# Mutating a minibinder against an ArsR-type helix-turn-helix protein

Our target was an ArsR-type helix-turn-helix domain protein from an unclassified member of the Flavobacteriales. Its binding site was mostly helical, with a hydrophobic stretch bordered by positively charged side chains. Every structure and binding effect that follows was predicted by computer, not measured at the bench.

Target sequence: MQEKSIKIASLLKSVAHPIRIKVIRLIFENESLSVSQIHTLLNIDQPVVSLHLGILKKHGVINSKKEGKNSYYYIVNRSIIQIIEIISNDYHVN

Starting binder, 75 residues: SEELLEAIREELEDFFEENEDANLDEFKDLLEDIADHAGLKFDAEEVVSEARRRGLSKSEKIELAMERFKKAMSQ

The binder met the site with two helices. From helix 1, Leu4 rested on the target's Pro47 and Val48, and Ala7 on its Leu51, while the binder's Glu10, Glu11 and Glu17 paired with the target's Arg20, Lys58 and Lys13, respectively. From helix 2, Ile34 and His37 lay against the target's Leu51. A script chose the mutations, and each design was built on the running best and compared with it.

## E18L

E18L was predicted to be beneficial and became the running best. In binder helix 1, Glu18 had hydrogen-bonded to the target's Ser10 and His59. Leucine instead packed against the target's Ala9, Ser10 and Lys13, a patch that may favor nonpolar contact. Elsewhere, the binder's Asp14 gained a salt bridge to the target's Lys13, Glu10 traded the target's Arg20 for His17, and Ala7 and Glu11 lost their hold on its Leu51 and Lys58.

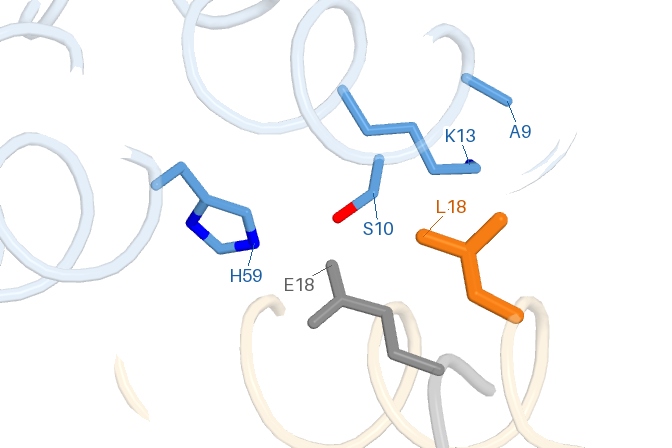
E18L, with the old side chain in gray, the new one in orange, and the target's Ala9, Ser10, Lys13 and His59 in blue. Here and below, any dashes link polar atoms that lie close in one sampled model; only those that persist from model to model count as bonds in the text.

## E10D

Shortening the binder's Glu10 with E10D was predicted to be neutral, so the running best stood. Aspartate only grazed the target's His17, to which glutamate had hydrogen-bonded. That bond apparently mattered little, at least while the negative charge remained.

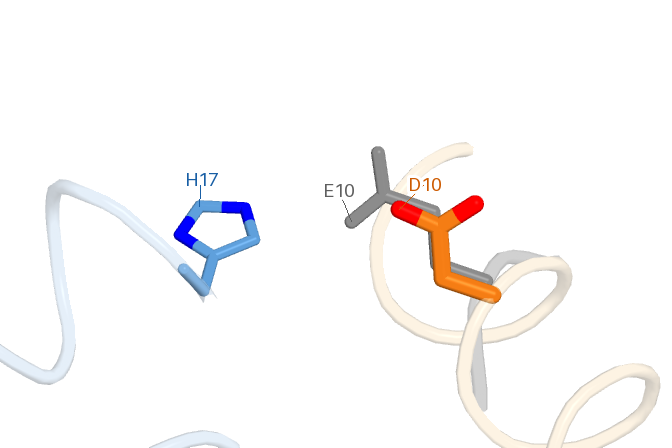
E10D beside the target's His17.

## A38D

With A38D, we had a design expected to be a far weaker binder. Ala38, in binder helix 2, had just brushed the target's Pro47, and the variant could not be placed reliably. A charge beside this nonpolar surface may have been costly.

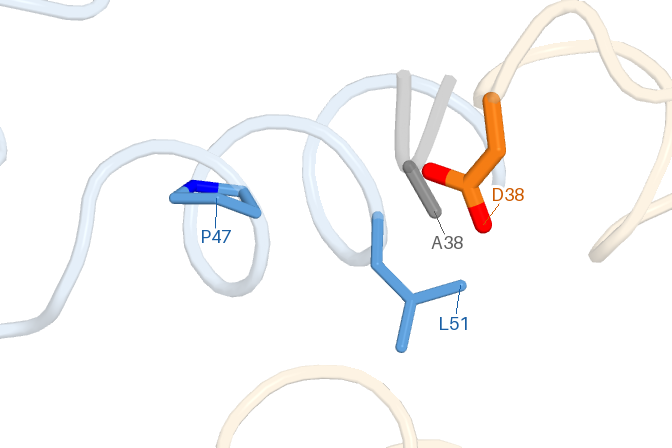
A38D near the target's Pro47 and Leu51.

## E11P

E11P gave an expected stronger binder and was carried forward. Glu11 had packed against the target's Ile55, which proline hardly reached, so local contact did not explain the gain. Proline constrains the backbone and may have reseated helix 1: Ala7 returned to the target's Leu51 and Glu10 went back from its His17 to Arg20, although Leu18 lost some packing.

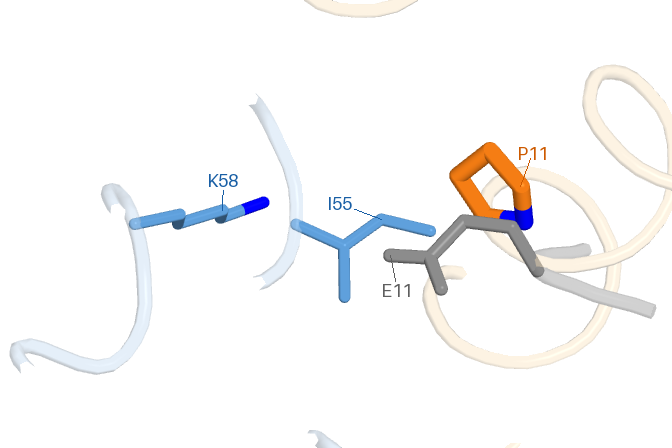
E11P with the target's Ile55 and Lys58.

## D14H

The prediction for D14H was deleterious, and we left it behind. By now the binder's Asp14 only skimmed the target's Lys13, and histidine made similarly faint contact with the target's Ser10, Lys13 and His59. Losing a negative charge near the lysine was one possible cause.

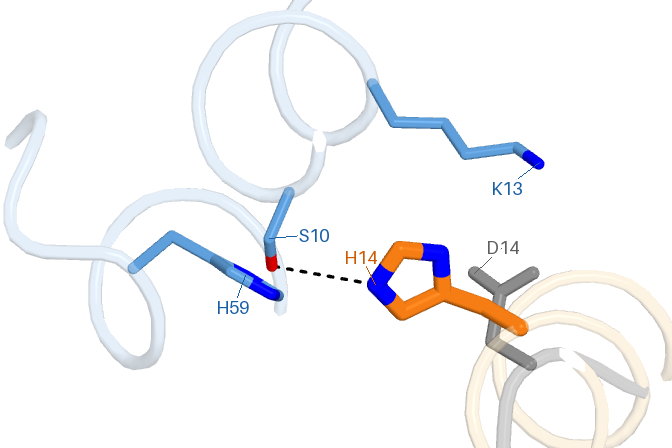
D14H among the target's Ser10, Lys13 and His59.

## E17A

E17A was predicted to be neutral and was not kept. The binder's Glu17 had formed a salt bridge with the target's Lys13, whereas alanine found no lasting partner. Either the bridge was worth little, or new packing of the binder's Ile34 on the target's Leu51 made up for it.

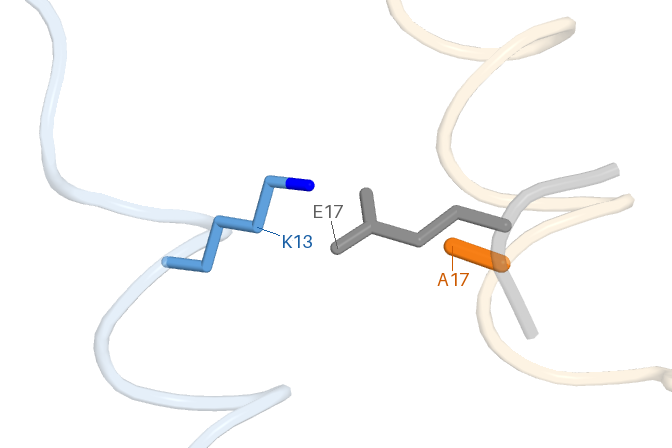
E17A opposite the target's Lys13.

## I34F

I34F was expected to make a weaker binder and was set aside. Ile34, in helix 2, had been only just within reach of the target's Leu51. Phenylalanine packed on the target's Pro47 and Leu51, but the binder shifted, parting Leu4, Ala7 and Glu10 from the target's Val48, Leu51 and Arg20. The ring seemed to make its contacts by displacing more useful ones.

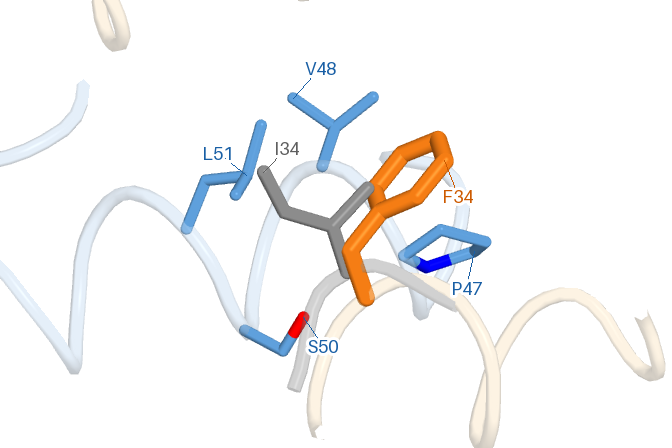
I34F with the target's Pro47, Val48, Ser50 and Leu51, the old binder overlaid on the new pose.

## E10K/A38M

The pair E10K/A38M was predicted to be strongly deleterious, and no trustworthy complex emerged. Lysine put a positive charge where the binder's Glu10 had paired with the target's Arg20. Methionine added bulk where Ala38 had grazed the target's Pro47 and Leu51. Either could have done the damage.

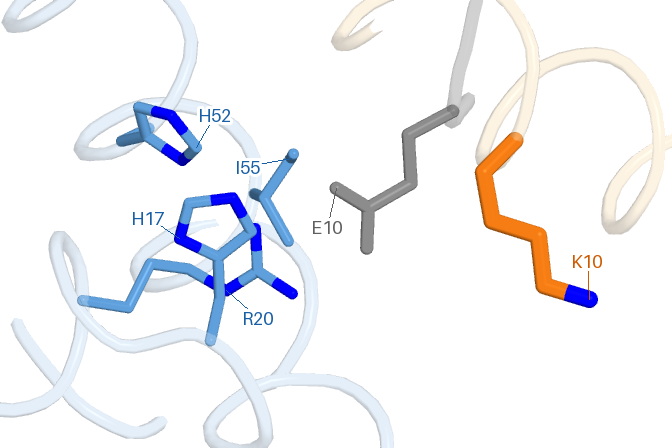
E10K near the target's His17, Arg20, His52 and Ile55, the variant overlaid on the earlier pose.

## L30H/H37Y

L30H/H37Y, both in helix 2, was expected to be a stronger binder and took over as the running best. Leu30 had lacked a steady partner, while histidine hydrogen-bonded to the target's Lys58. At binder position 37, tyrosine gave up histidine's side-chain hydrogen bonds to the target's Ser50, kept the bond from its own backbone, and lay across the target's Leu51 and Gly54. Glycine leaves room for a broad ring, which may have helped, but the two mutations could not be credited separately.

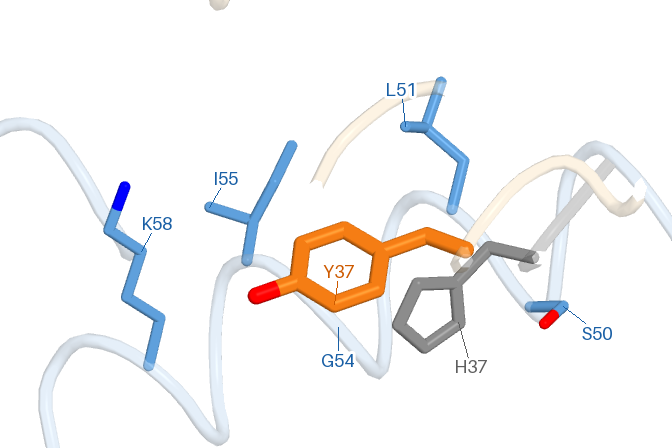
H37Y against the target's Ser50, Leu51, Gly54, Ile55 and Lys58.

## E10M/Y37H

A much weaker binder was expected from E10M/Y37H, so it was dropped. Methionine scarcely met the target's Arg20, Glu10's salt-bridge partner. His37 recovered its hydrogen bonds to the target's Ser50, but a bridge from the binder's Asp33 to the target's Lys58 disappeared. Since histidine had served in earlier designs, the lost charge at position 10 was the likelier cause.

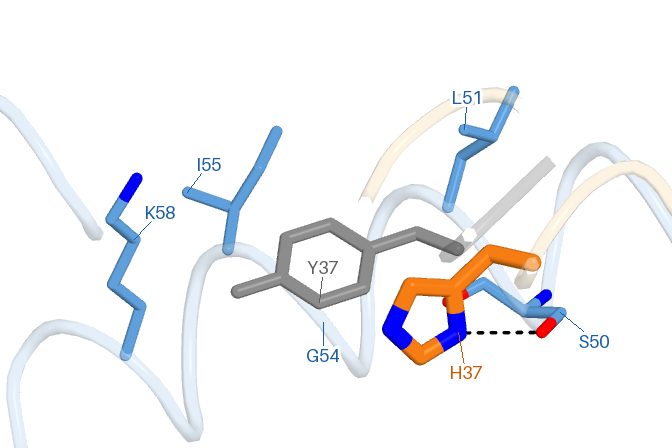
Y37H beside the target's Ser50, Leu51, Gly54 and Lys58.

## E10N/Y37N

E10N/Y37N was predicted to be highly deleterious. The binder's Asn10 still reached the target's Arg20, through a hydrogen bond rather than a salt bridge. Asn37 kept tyrosine's contacts with the target's Ser50, Leu51 and Gly54. The partners survived, but the charge and the ring did not, and either loss could have contributed.

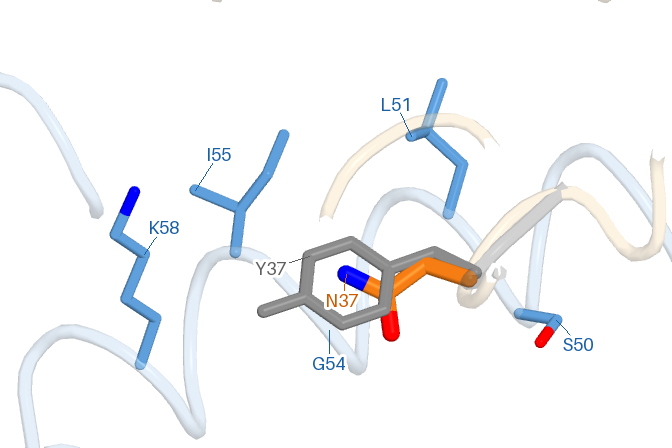
Y37N facing the target's Ser50, Leu51 and Gly54.

## E10A

On its own, E10A was expected to give a far weaker binder. Alanine lost the salt bridge to the target's Arg20 and made no stable contact. A new backbone hydrogen bond between the binder's Tyr37 and the target's Leu51 did not compensate. Here we had direct evidence that the model depended on the side chain at binder position 10.

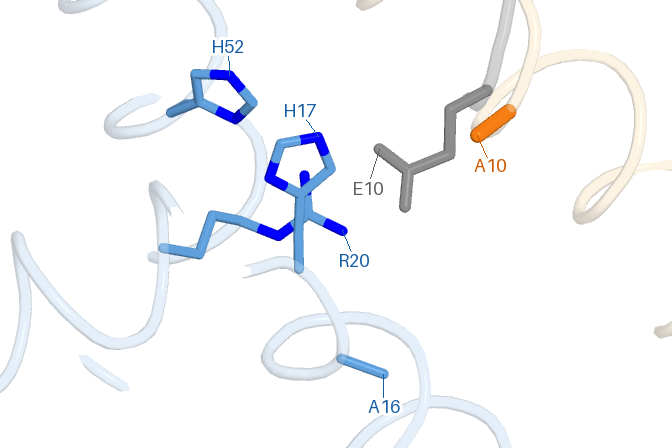
E10A near the target's Ala16, His17, Arg20 and His52.

## A7Y/D33Y

For A7Y/D33Y, the predicted effect was severely deleterious, with no dependable placement on the target. The binder's Ala7 had sat lightly against the target's Val48, Leu51 and His52, perhaps leaving no space for tyrosine. The second mutation removed Asp33's charge pairing with the target's Lys58, so crowding, lost attraction or both could have been responsible.

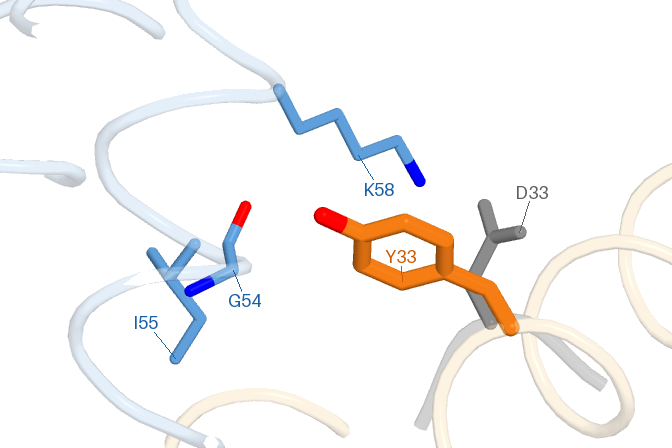
D33Y near the target's Gly54, Ile55 and Lys58, the variant overlaid on the earlier pose.

## D33S/A38P

D33S/A38P was expected to be a much weaker binder, and it sat differently on the target. Binder position 33 exchanged its salt bridge to the target's Lys58 for packing and a backbone hydrogen bond at Ser50. Position 38 went from brushing the target's Pro47 to brushing Gln46. Proline may have distorted helix 2, though its effect could not be separated from that of the missing charge.

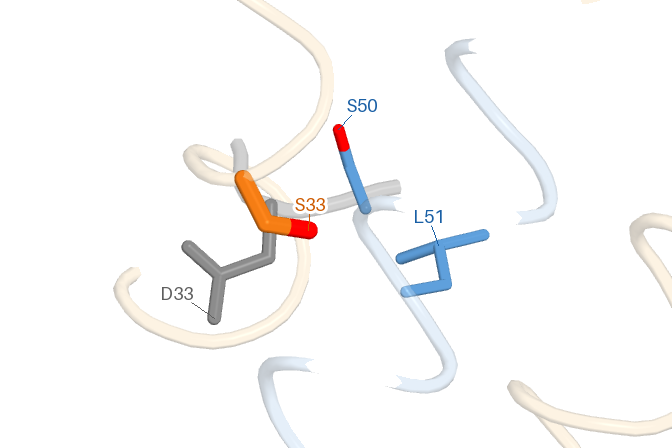
D33S with the target's Ser50 and Leu51, the old binder overlaid on the new pose.

## Y37D

Y37D was predicted to be deleterious, and tyrosine stayed. Aspartate retained the backbone hydrogen bond to the target's Ser50 and the contact with Leu51, but no longer covered Gly54. A short, charged side chain was probably a poor match for this largely nonpolar patch.

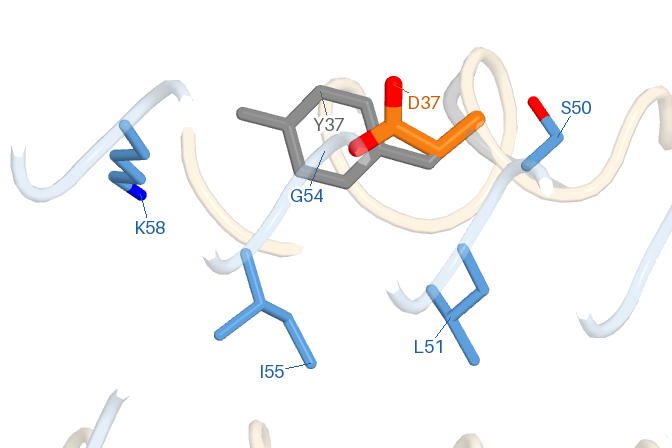
Y37D over the target's Ser50, Leu51 and Gly54.

## E10H

The E10H design was expected to be a far weaker binder. Histidine gave up the salt bridge to the target's Arg20 and made only glancing contact with its His17. A polar but mostly uncharged ring apparently could not stand in for an acid.

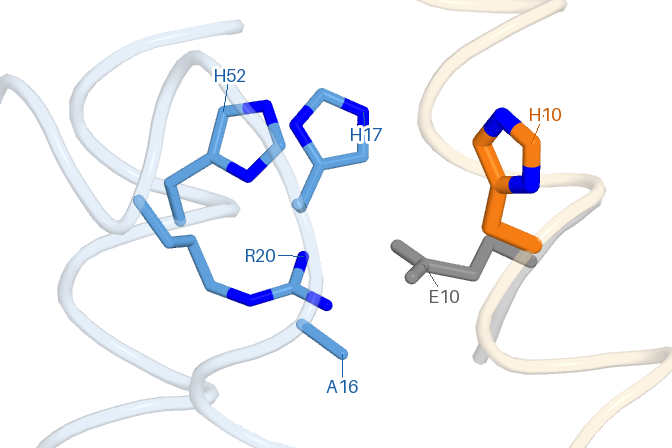
E10H among the target's Ala16, His17, Arg20 and His52.

## E10Y

A strongly deleterious effect was predicted for E10Y. Tyrosine left the target's Arg20, packed on its Lys13, Ser14 and Ile55, and hydrogen-bonded to that serine's backbone. The binder's Asp14 and Leu18 also lost contact with the target's Lys13. The new packing did not appear to repay the lost charge pairing.

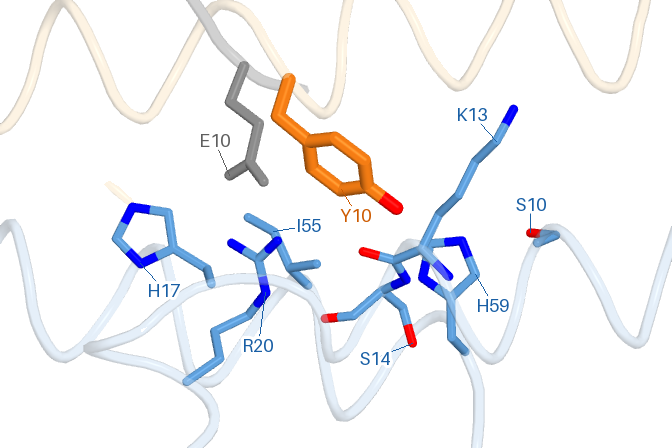
E10Y with the target's Lys13, Ser14, Arg20 and Ile55.

## A38V

A38V came out neutral in the prediction, leaving the running best unchanged. Where the binder's alanine had grazed the target's Pro47, valine packed on Leu51, while the binder's Tyr37 lost its backbone hydrogen bond to the target's Ser50. The gain and loss may have cancelled.

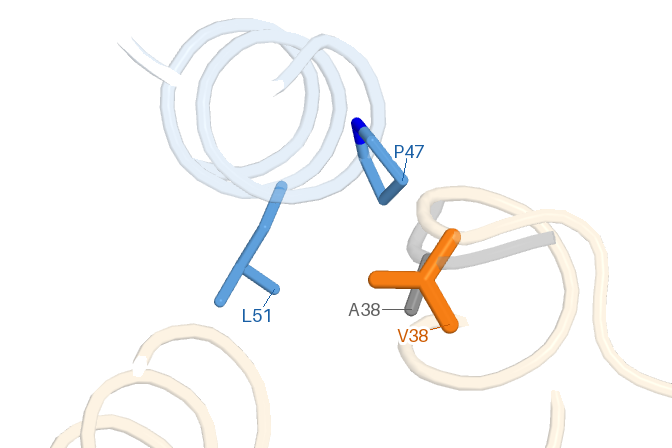
A38V beside the target's Pro47 and Leu51.

## E10W

E10W was expected to produce a much weaker binder. Tryptophan abandoned the target's Arg20 to lie against its Lys13, Ser14, Ile55 and His59. The binder's Asp14 swapped its bridge to the target's Lys13 for hydrogen bonds to Ser10 and His59, and Leu18 also came off that lysine. Again, extra surface seemed no substitute for charge.

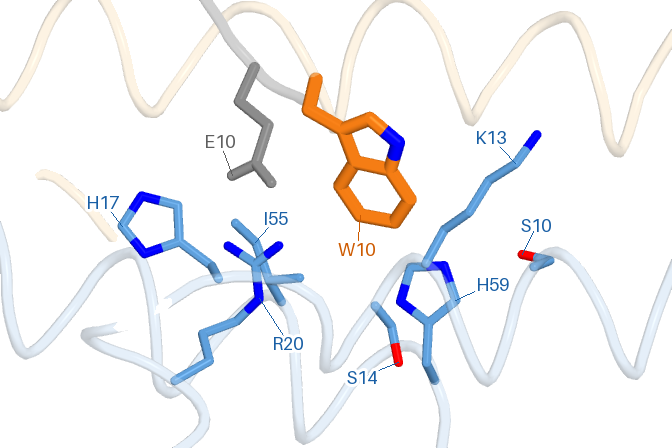
E10W with the target's Lys13, Ser14, Arg20, Ile55 and His59.

## The final design

The overall best carried E11P/E18L/L30H/H37Y. It was expected to be a far stronger binder than the starting design, and its interface was modelled with confidence.

Final sequence: SEELLEAIREPLEDFFELNEDANLDEFKDHLEDIADYAGLKFDAEEVVSEARRRGLSKSEKIELAMERFKKAMSQ

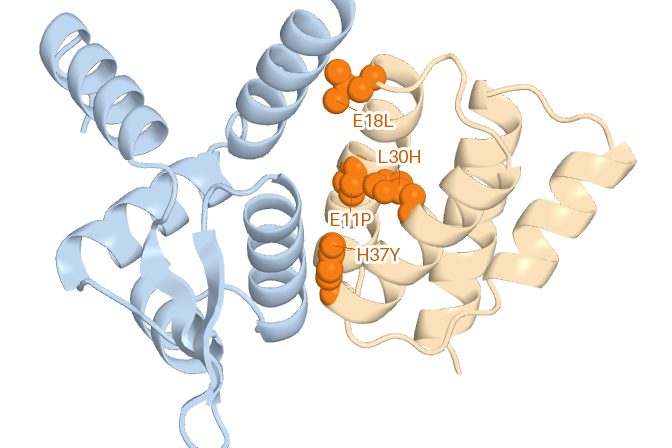
The final complex, with the target in pale blue, the binder in pale orange, and side chains that differ from the start as orange spheres.

## What the predictions favored

Above all, the predictions favored an acid at binder position 10, facing the target's Arg20. Aspartate was tolerated in an earlier background, but every design without an acid there fared far worse. Asp14 near the target's Lys13 was preferred to histidine, while the binder's Glu17 was dispensable. Asp33 paired with the target's Lys58, though it was never tested alone.

Around those charges, the favored binder had leucine at 18 against the target's Ser10 and Lys13, proline at 11 by its Ile55, and the untouched Leu4 on its Pro47 and Val48. In helix 2, it combined His30, bonded to the target's Lys58, with Tyr37 across its Leu51 and Gly54. Binder position 38 accepted a small nonpolar side chain, alanine or valine.

The predictions argued against aspartate at binder positions 37 and 38, phenylalanine at 34 and, less certainly, bulk at 7. Most of all, they argued against trading the charge opposite the target's Arg20 for more packing.